Scientist: The target is ribonuclease H from Zymomonas mobilis: MPDSSTQDKIVMIATDGACKGNPGFGGWGALLRYQGHEKAISGSENPTTNNRMELQAVIEALSCLKKPCQIELSTDSKYVMDGLTRWIHGWQKNGWLTAAKKPVKNADLWKQLLALTRQHDIAWKWVKGHAGHPDNERADQLASDAAIALMQQEKA

The starting minibinder is: MKLKLENLEEHDNGGEIWMTLKVVAEDGKSFKAVLEDDGYTYYESSMPDEKLEKVMSQLAKEFPTFDDLKEAYENQ

Computed backbone of the complex, before any changes:
């Protein structure tokens, strides 16, 4: 983590999503670290999908920030990484439609995410899942626990 | 028209599947595409927009599903 001085205010964020079934009970989790402080957030949704929860986790983490920040955001989602760094350019050019003239899958979340990314200076970091990245493992647990809790609540 | 399908990759996140590939037309111009449940989108194209729209429509009509695309790729 960077120094807690007034020089750089780099926020370290780790995100993950989980879903029991596709579609199914989903959860998202994020861990934010800034100047030695941490904040853990999570939420749940049913029905949803894994990739929606991966996107939601990033959206919610960025939405926590009240002002423009310099961010390093870690995700193990190739879907999120490829969408943000490669696919989104075509989507914006073609009006967010598939070749069949249907809305791009998860366009609602992609549009929200894109708007949030423009408010901050974000370095995207892909991490291999389950490869010993403590913050991402915590985000994964937050997401999984949220999904399970919702599933148990609704089945009760 | 005749399309060459290159570099097909299948991705799976907990049963949620998408595929990426490169599509090359007879004149050598190409684009990269993503197939998800709701159809094809493109990224990184060397085709003019009018031709790209036509080829994308053809791709979606000929290979509308994951299985169709995989079969076409394996049999070309």
């Amino acid at each position: 983590m960077p120094d807690s001085s007034t020089q750089d205010k780099i926020v370290m964020i780790a995100t993950d999503g989980a879903c029991k079934g596709n579609p199914g009970f989903g959860g998202w989790g994020a861990l934010l670290r800034y100047q030695g402080h941490e904040k853990a957030i999570s939420g749940s949704e049913n029905p949803t999908t894994n990739n929606r929860m991966e996107l939601q986790a990033v959206i919610e983490a960025l939405s926590c920030l009240k002002k423009p920040c310099q961010i390093e955001l870690s995700t193990d989602s190739k879907y999120v990484m490829d969408g943000l760094t490669r696919w989104i350019h075509g989507w914006q050019k073609n009006g967010w439609l598939t070749a069949a003239k249907k809305p791009v899958k998860n366009a609602d979340l992609w549009k929200q995410l894109l708007a949030l990314t423009r408010q901050h200076d974000i370095a995207w970091k892909w991490v291999k899942g389950h490869a010993g990245h403590p913050d991402n493992e915590r985000a994964d647990q937050l997401a999984s626990d949220a999904a399970i809790a919702l599933m148990q609540q609704e089945k009760a | 028209m005749k399309l060459k399908l290159e570099n097909l990759e299948e991705h799976d996140n907990g049963g949620e599947i998408w595929m990426t590939l490169k599509v090359v037309a007879e004149d050598g111009k190409s684009f990269k595409a993503v197939l998800e449940d709701d159809g094809y989108t493109y990224y990184e194209s060397s085709m003019p927009d009018e031709k790209l729209e036509k080829v994308m429509s053809q791709l979606a009509k000929e290979f509308p599903t994951f299985d169709d695309l995989k079969e076409a790729y394996e049999n070309q």

Where do they meet?

Colleague: The binder's strands lie against target Tyr79, Trp87 and Trp91. To one side are the target's polar Asn22, Thr49, Asn50 and Asn51; to the other is its loop from Leu97 to Lys105. All structures and binding outcomes here are computed, not measured. Each candidate makes replacements in the template, the best binder so far.

Scientist: Should I expect Asn13→Lys, Glu16→Tyr, Glu36→Lys and Tyr40→Leu to leave binding intact, or change it?

Colleague: Change it, much for the worse, by prediction. Originally, Asn13 and Glu16 hydrogen-bond to target Asn51, and Glu36 to target Tyr79. The candidate cannot be placed reliably, and no single replacement can be blamed.

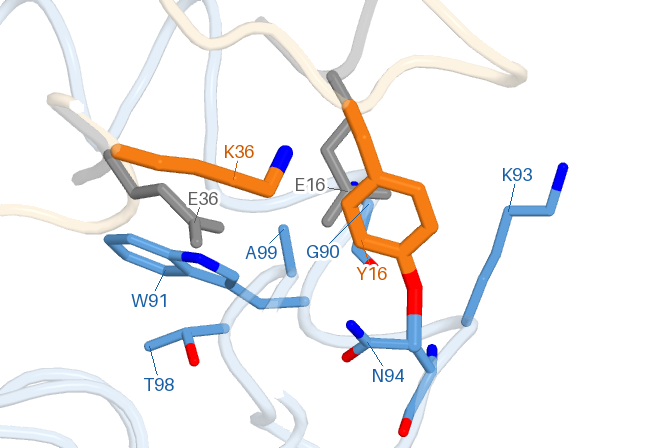
Glu16→Tyr and Glu36→Lys, overlaid near target Trp91 and Thr98, with old side chains gray, new ones orange and target residues blue. In every panel, a dashed line is a polar contact in that particular model; the description keeps to bonds found in a majority of the models.

Scientist: How would binding shift with Glu53→Asp?

Colleague: It would likely weaken greatly. Glu53, on the binder's helix, forms a salt bridge with target Lys101. Aspartate may be too short, though the new complex is too uncertain to tell.

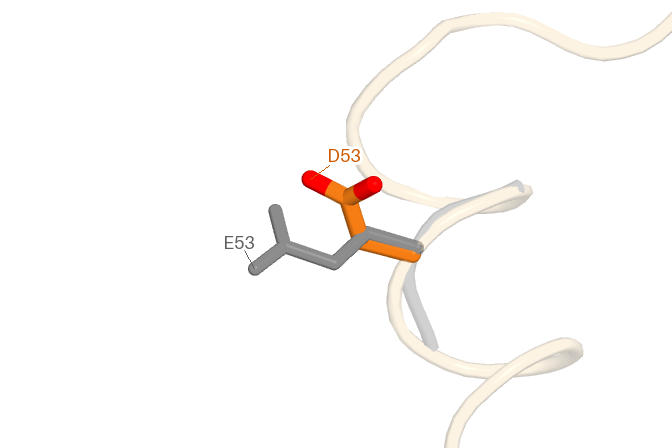
Glu53→Asp overlaid, with no target residue close enough to draw.

Scientist: Determine whether binding rises after Leu21→Phe and Tyr40→Phe.

Colleague: No, predicted binding falls steeply. Leu21 has no lasting target contact, and Tyr40 bonds backbone to backbone with target Ala99. Those contacts don't explain the loss, and no dependable arrangement emerges.

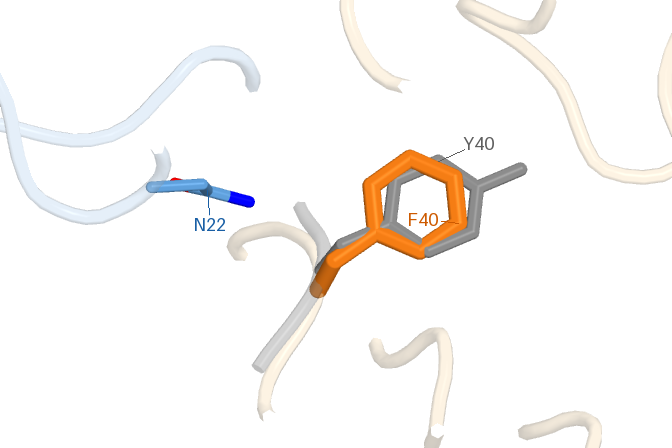
Tyr40→Phe overlaid near target Asn22.

Scientist: Does the Gly14→Asn variant enhance binding?

Colleague: Yes, it enhances predicted binding. The loop glycine only grazes target Asn22 and Asn50, whereas asparagine rests against Asn50 and hydrogen-bonds to it, plausibly suiting this polar patch. Asn14 joins the template.

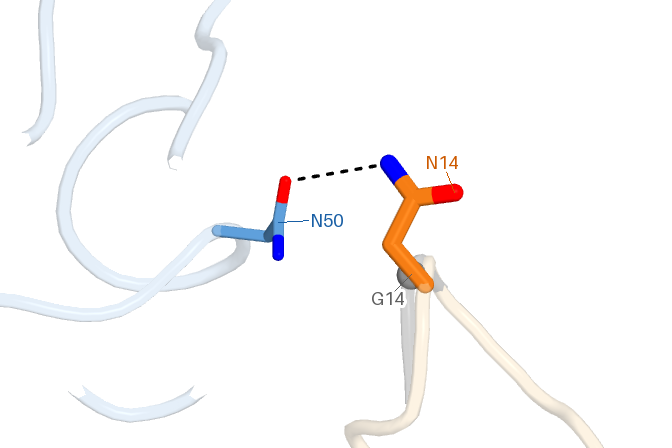
Gly14→Asn beside target Asn50.

Scientist: Should I expect Thr41→Gln to preserve binding, or change it?

Colleague: Expect a large change for the worse. Both side chains hydrogen-bond to target Trp91, but glutamine leans on target Val104 instead of Thr98. Its length may shift the binder, whose Asp49 loses a salt bridge to target Lys93.

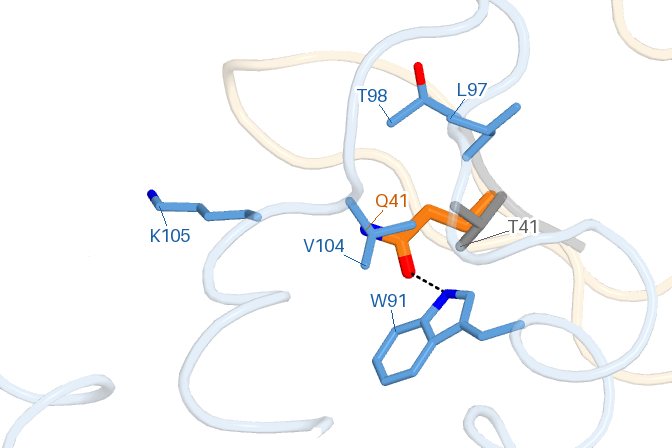
Thr41→Gln among target Trp91, Thr98 and Val104.

Scientist: How would binding shift with Trp18→Leu and Tyr42→Glu?

Colleague: It would likely weaken sharply. Trp18 lies against target Tyr79 and Trp87, and Tyr42 against target Asn94. Losing either ring could matter, but the new contacts are uncertain.

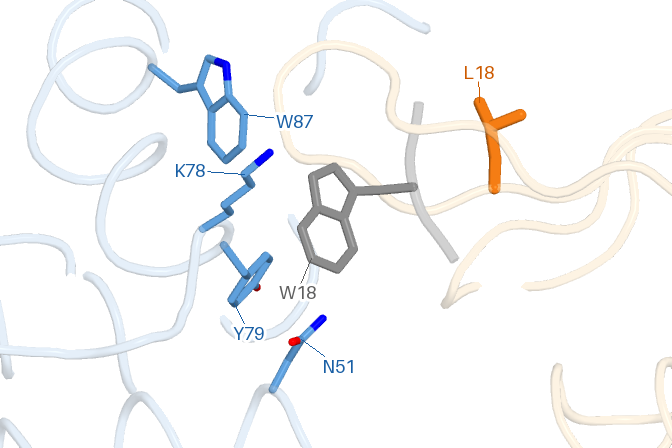
Trp18→Leu near target Tyr79 and Trp87.

Scientist: Determine whether binding rises after Val34→Ile.

Colleague: No, it is predicted to fall. Either residue on this strand touches target Trp87, so the extra methyl group gains no new partner and perhaps crowds the fit.

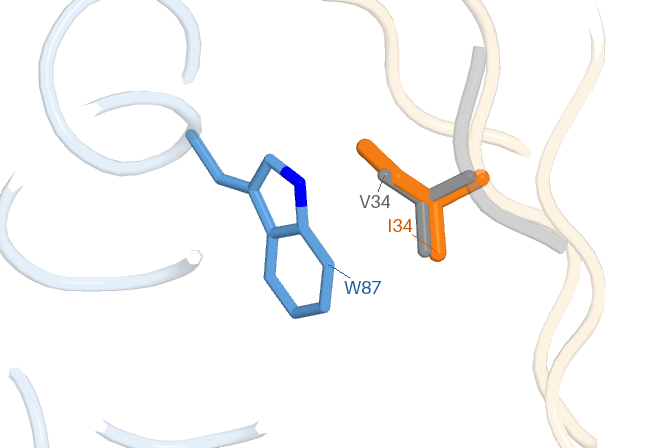
Val34→Ile against target Trp87.

Scientist: Does Tyr43→Phe enhance binding?

Colleague: No, it reduces modelled binding. The ring still meets target Arg86 and Trp87 without its hydroxyl, so the contacts offer no clear explanation.

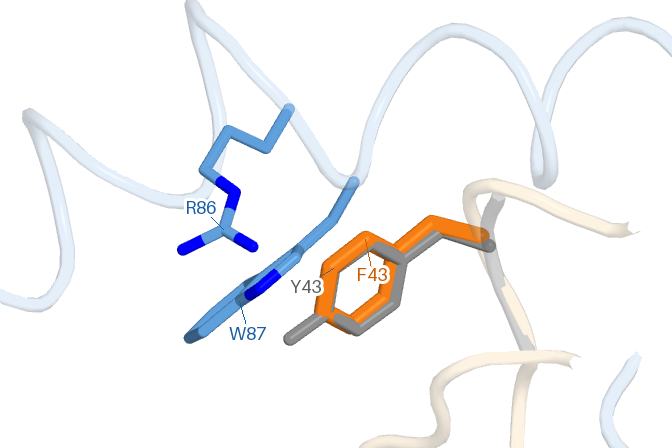
Tyr43→Phe beside target Arg86 and Trp87.

Scientist: Should I expect Tyr43→Trp to leave binding intact?

Colleague: Yes, predicted binding stays about the same. Tryptophan also covers target Arg86 and Trp87, suggesting room for a larger ring. The template keeps tyrosine.

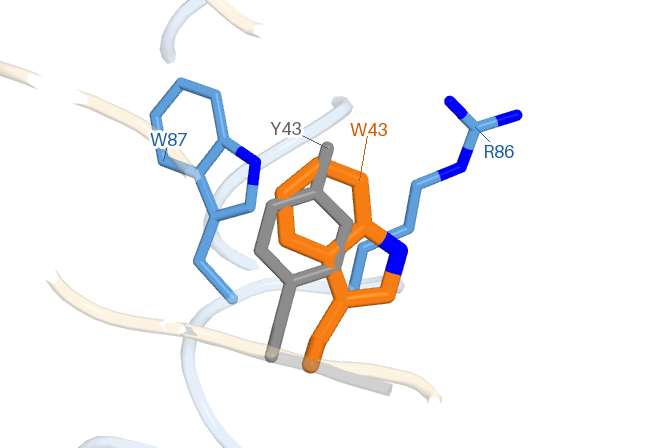
Tyr43→Trp beside target Arg86 and Trp87.

Scientist: How would binding shift if the binder took on His11→Phe and Ala60→Glu?

Colleague: It would probably strengthen. His11 has no steady partner, while Phe11 lies against target Lys78. On the helix, Ala60 merely brushes target Ala99, while the longer Glu60 reaches target Ala100. Either may help by widening the interface, and both enter the template.

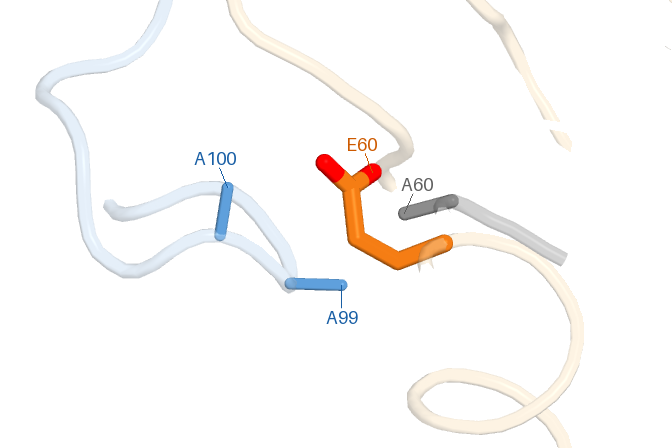
Ala60→Glu near target Ala99 and Ala100.

Scientist: Determine whether binding rises after Tyr42→Met.

Colleague: No, computed binding falls. Tyrosine sits against target Asn94, whereas flexible methionine only skims that helix, probably giving less support.

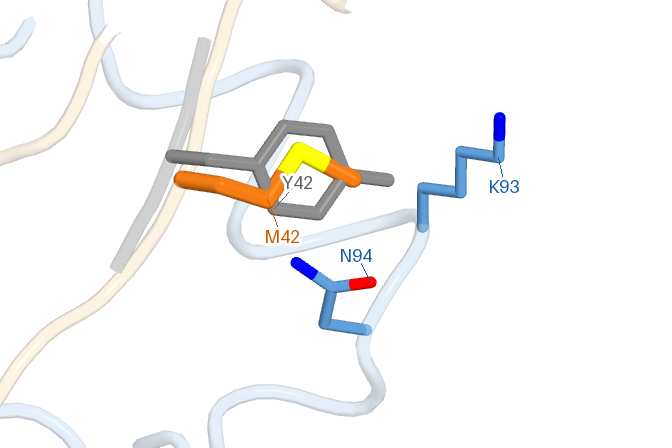
Tyr42→Met near target Lys93 and Asn94.

Scientist: Does Trp18→Glu enhance binding?

Colleague: No, it greatly reduces predicted binding, leaving no trustworthy complex. A small charged group is presumably a poor substitute for the broad ring against target Tyr79 and Trp87.

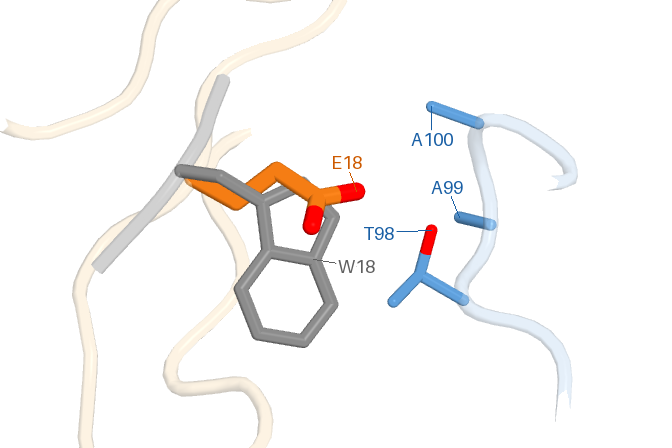
Trp18→Glu overlaid near target Thr98, Ala99 and Ala100.

Scientist: Should I expect Asn13→Ser, Val34→Ile, Tyr42→Lys and Glu60→Ala to change binding?

Colleague: Yes, expect it to be far worse. The old residues touch target Asn51, Trp87, Asn94 and Ala100, respectively; where the new ones sit is unclear. Ile34 is unfavorable alone, but its share here is unknown.

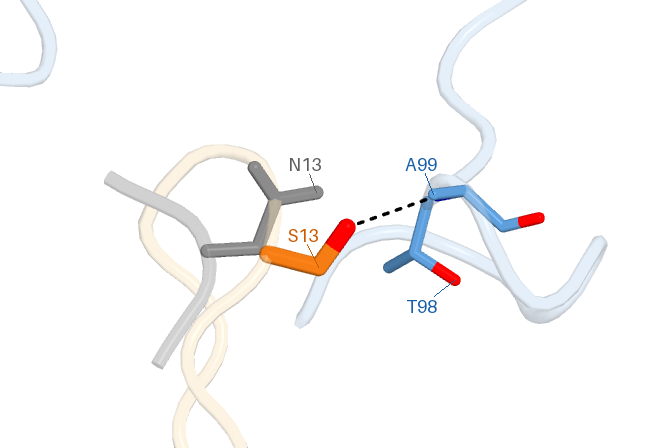
Asn13→Ser overlaid near target Thr98 and Ala99.

Scientist: How would binding shift with Glu16→Leu?

Colleague: It would likely weaken a great deal. This strand glutamate hydrogen-bonds to target Thr49 and the backbone of target Asn50 and Asn51. Leucine touches target Asn22 and Asn51 but cannot make those bonds, a likely reason for the drop.

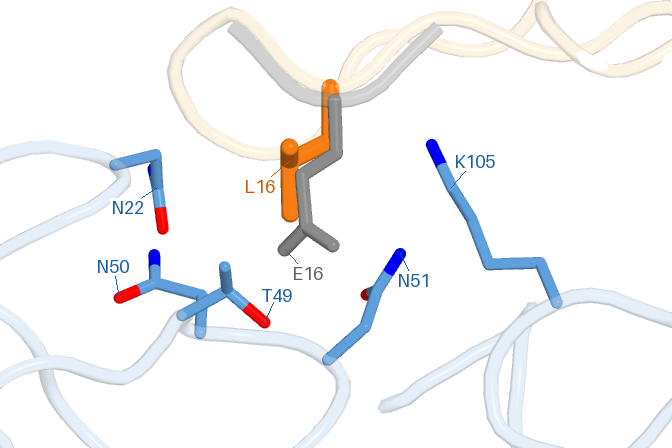
Glu16→Leu among target Asn22, Thr49, Asn50 and Asn51.

Scientist: Determine whether binding rises after Glu16→Asp.

Colleague: Yes, it is predicted to rise. Aspartate keeps glutamate's hydrogen bonds and adds one to target Asn22, so the shorter acid seems to fit better. The template takes Asp16.

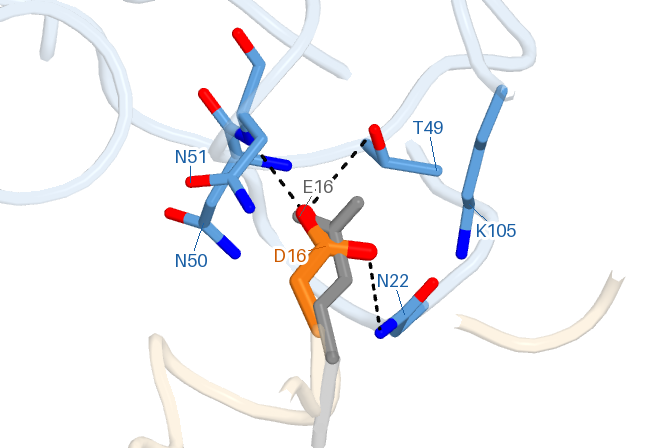
Glu16→Asp among target Asn22, Thr49, Asn50 and Asn51.

Scientist: Does combining Asp16→Glu, Asp38→Ser, Tyr42→Gly and Tyr43→Phe enhance binding?

Colleague: No, modelled binding is essentially unaltered. Glu16 gives up the bond to target Asn22, Ser38 loses target Lys102, and Gly42 loses target Asn94, while Phe43 keeps its neighbors. Binder Asn13 and Asn14 regain hydrogen bonds, which might compensate. The template stays.

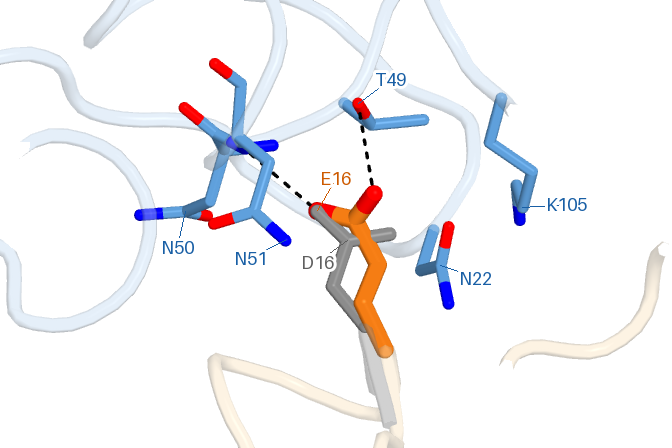
Asp16→Glu near target Asn22, Thr49 and Asn51.

Scientist: Should I expect Asp12→Asn, Asn14→Gly, Asp38→Asn and Ser46→Glu to leave binding intact, or change it?

Colleague: Change it, slightly for the better, by prediction. In its loop, Asn38 keeps contact with target Thr98 and Lys102 and adds a hydrogen bond to the backbone of target Pro103, as an amide can. Gly14 loses contact with target Asn50 but retains a backbone bond to target Asn22. Binder positions 12 and 46 have no stable partner before or after. None can be credited alone, and all four carry forward.

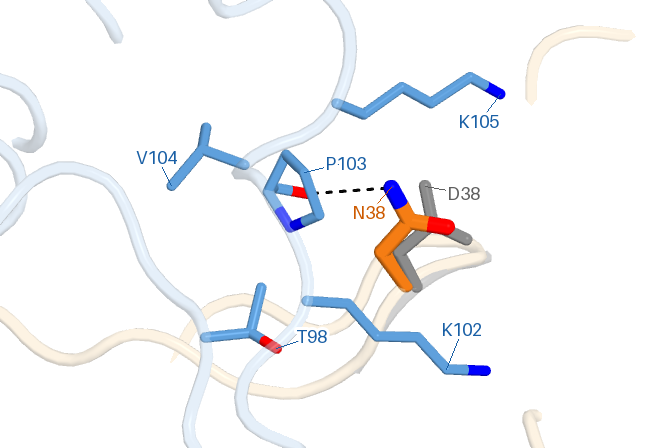
Asp38→Asn beside target Thr98, Lys102 and Pro103.

Scientist: How would binding shift with Asp16→Tyr and Tyr42→His?

Colleague: It would likely weaken. Tyr16 trades aspartate's hydrogen bonds for ones to target Tyr79 and Asn106, and binder Glu36 loses its hold on that tyrosine. His42 still bonds to target Asn94 but no longer nestles against it. Either replacement could be responsible.

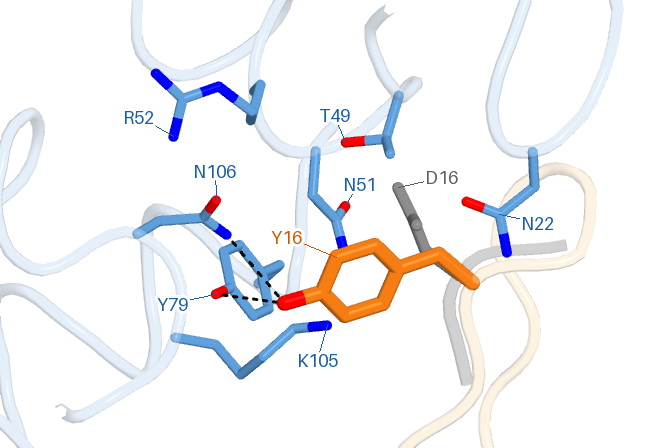
Asp16→Tyr among target Asn51, Tyr79 and Asn106.

Scientist: Which candidate is best overall?

Colleague: The one carrying His11→Phe, Asp12→Asn, Glu16→Asp, Asp38→Asn, Ser46→Glu and Ala60→Glu, with glycine back at position 14. It is predicted to bind far better than the start: MKLKLENLEEFNNGGDIWMTLKVVAEDGKSFKAVLEDNGYTYYESEMPDEKLEKVMSQLEKEFPTFDDLKEAYENQ

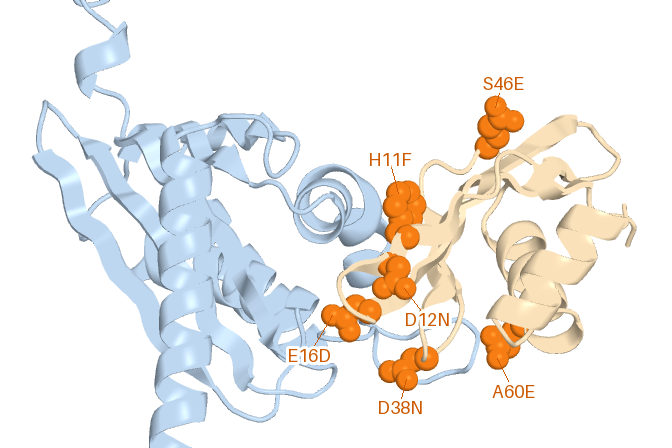
The final complex, with the target pale blue, the binder pale orange and side chains differing from the start as orange spheres.

Scientist: What does this target want from a binder?

Colleague: The predictions favor an acid at binder position 16, preferably aspartate, to hydrogen-bond with target Asn22, Thr49 and the adjoining backbone. Against the target's aromatic patch, they favor the binder's broad Trp18, compact Val34 and Thr41, and tyrosine or tryptophan at 43. Binder Tyr42 beats methionine, although glycine there is tolerated in one combination. Around the edges, binder Phe11, Asn38 and Glu60 add contacts, but are supported only as parts of groups.

In the binder, the predictions argue against leucine at 16, glutamate at 18, enlarging Val34 or Thr41, and shortening Glu53.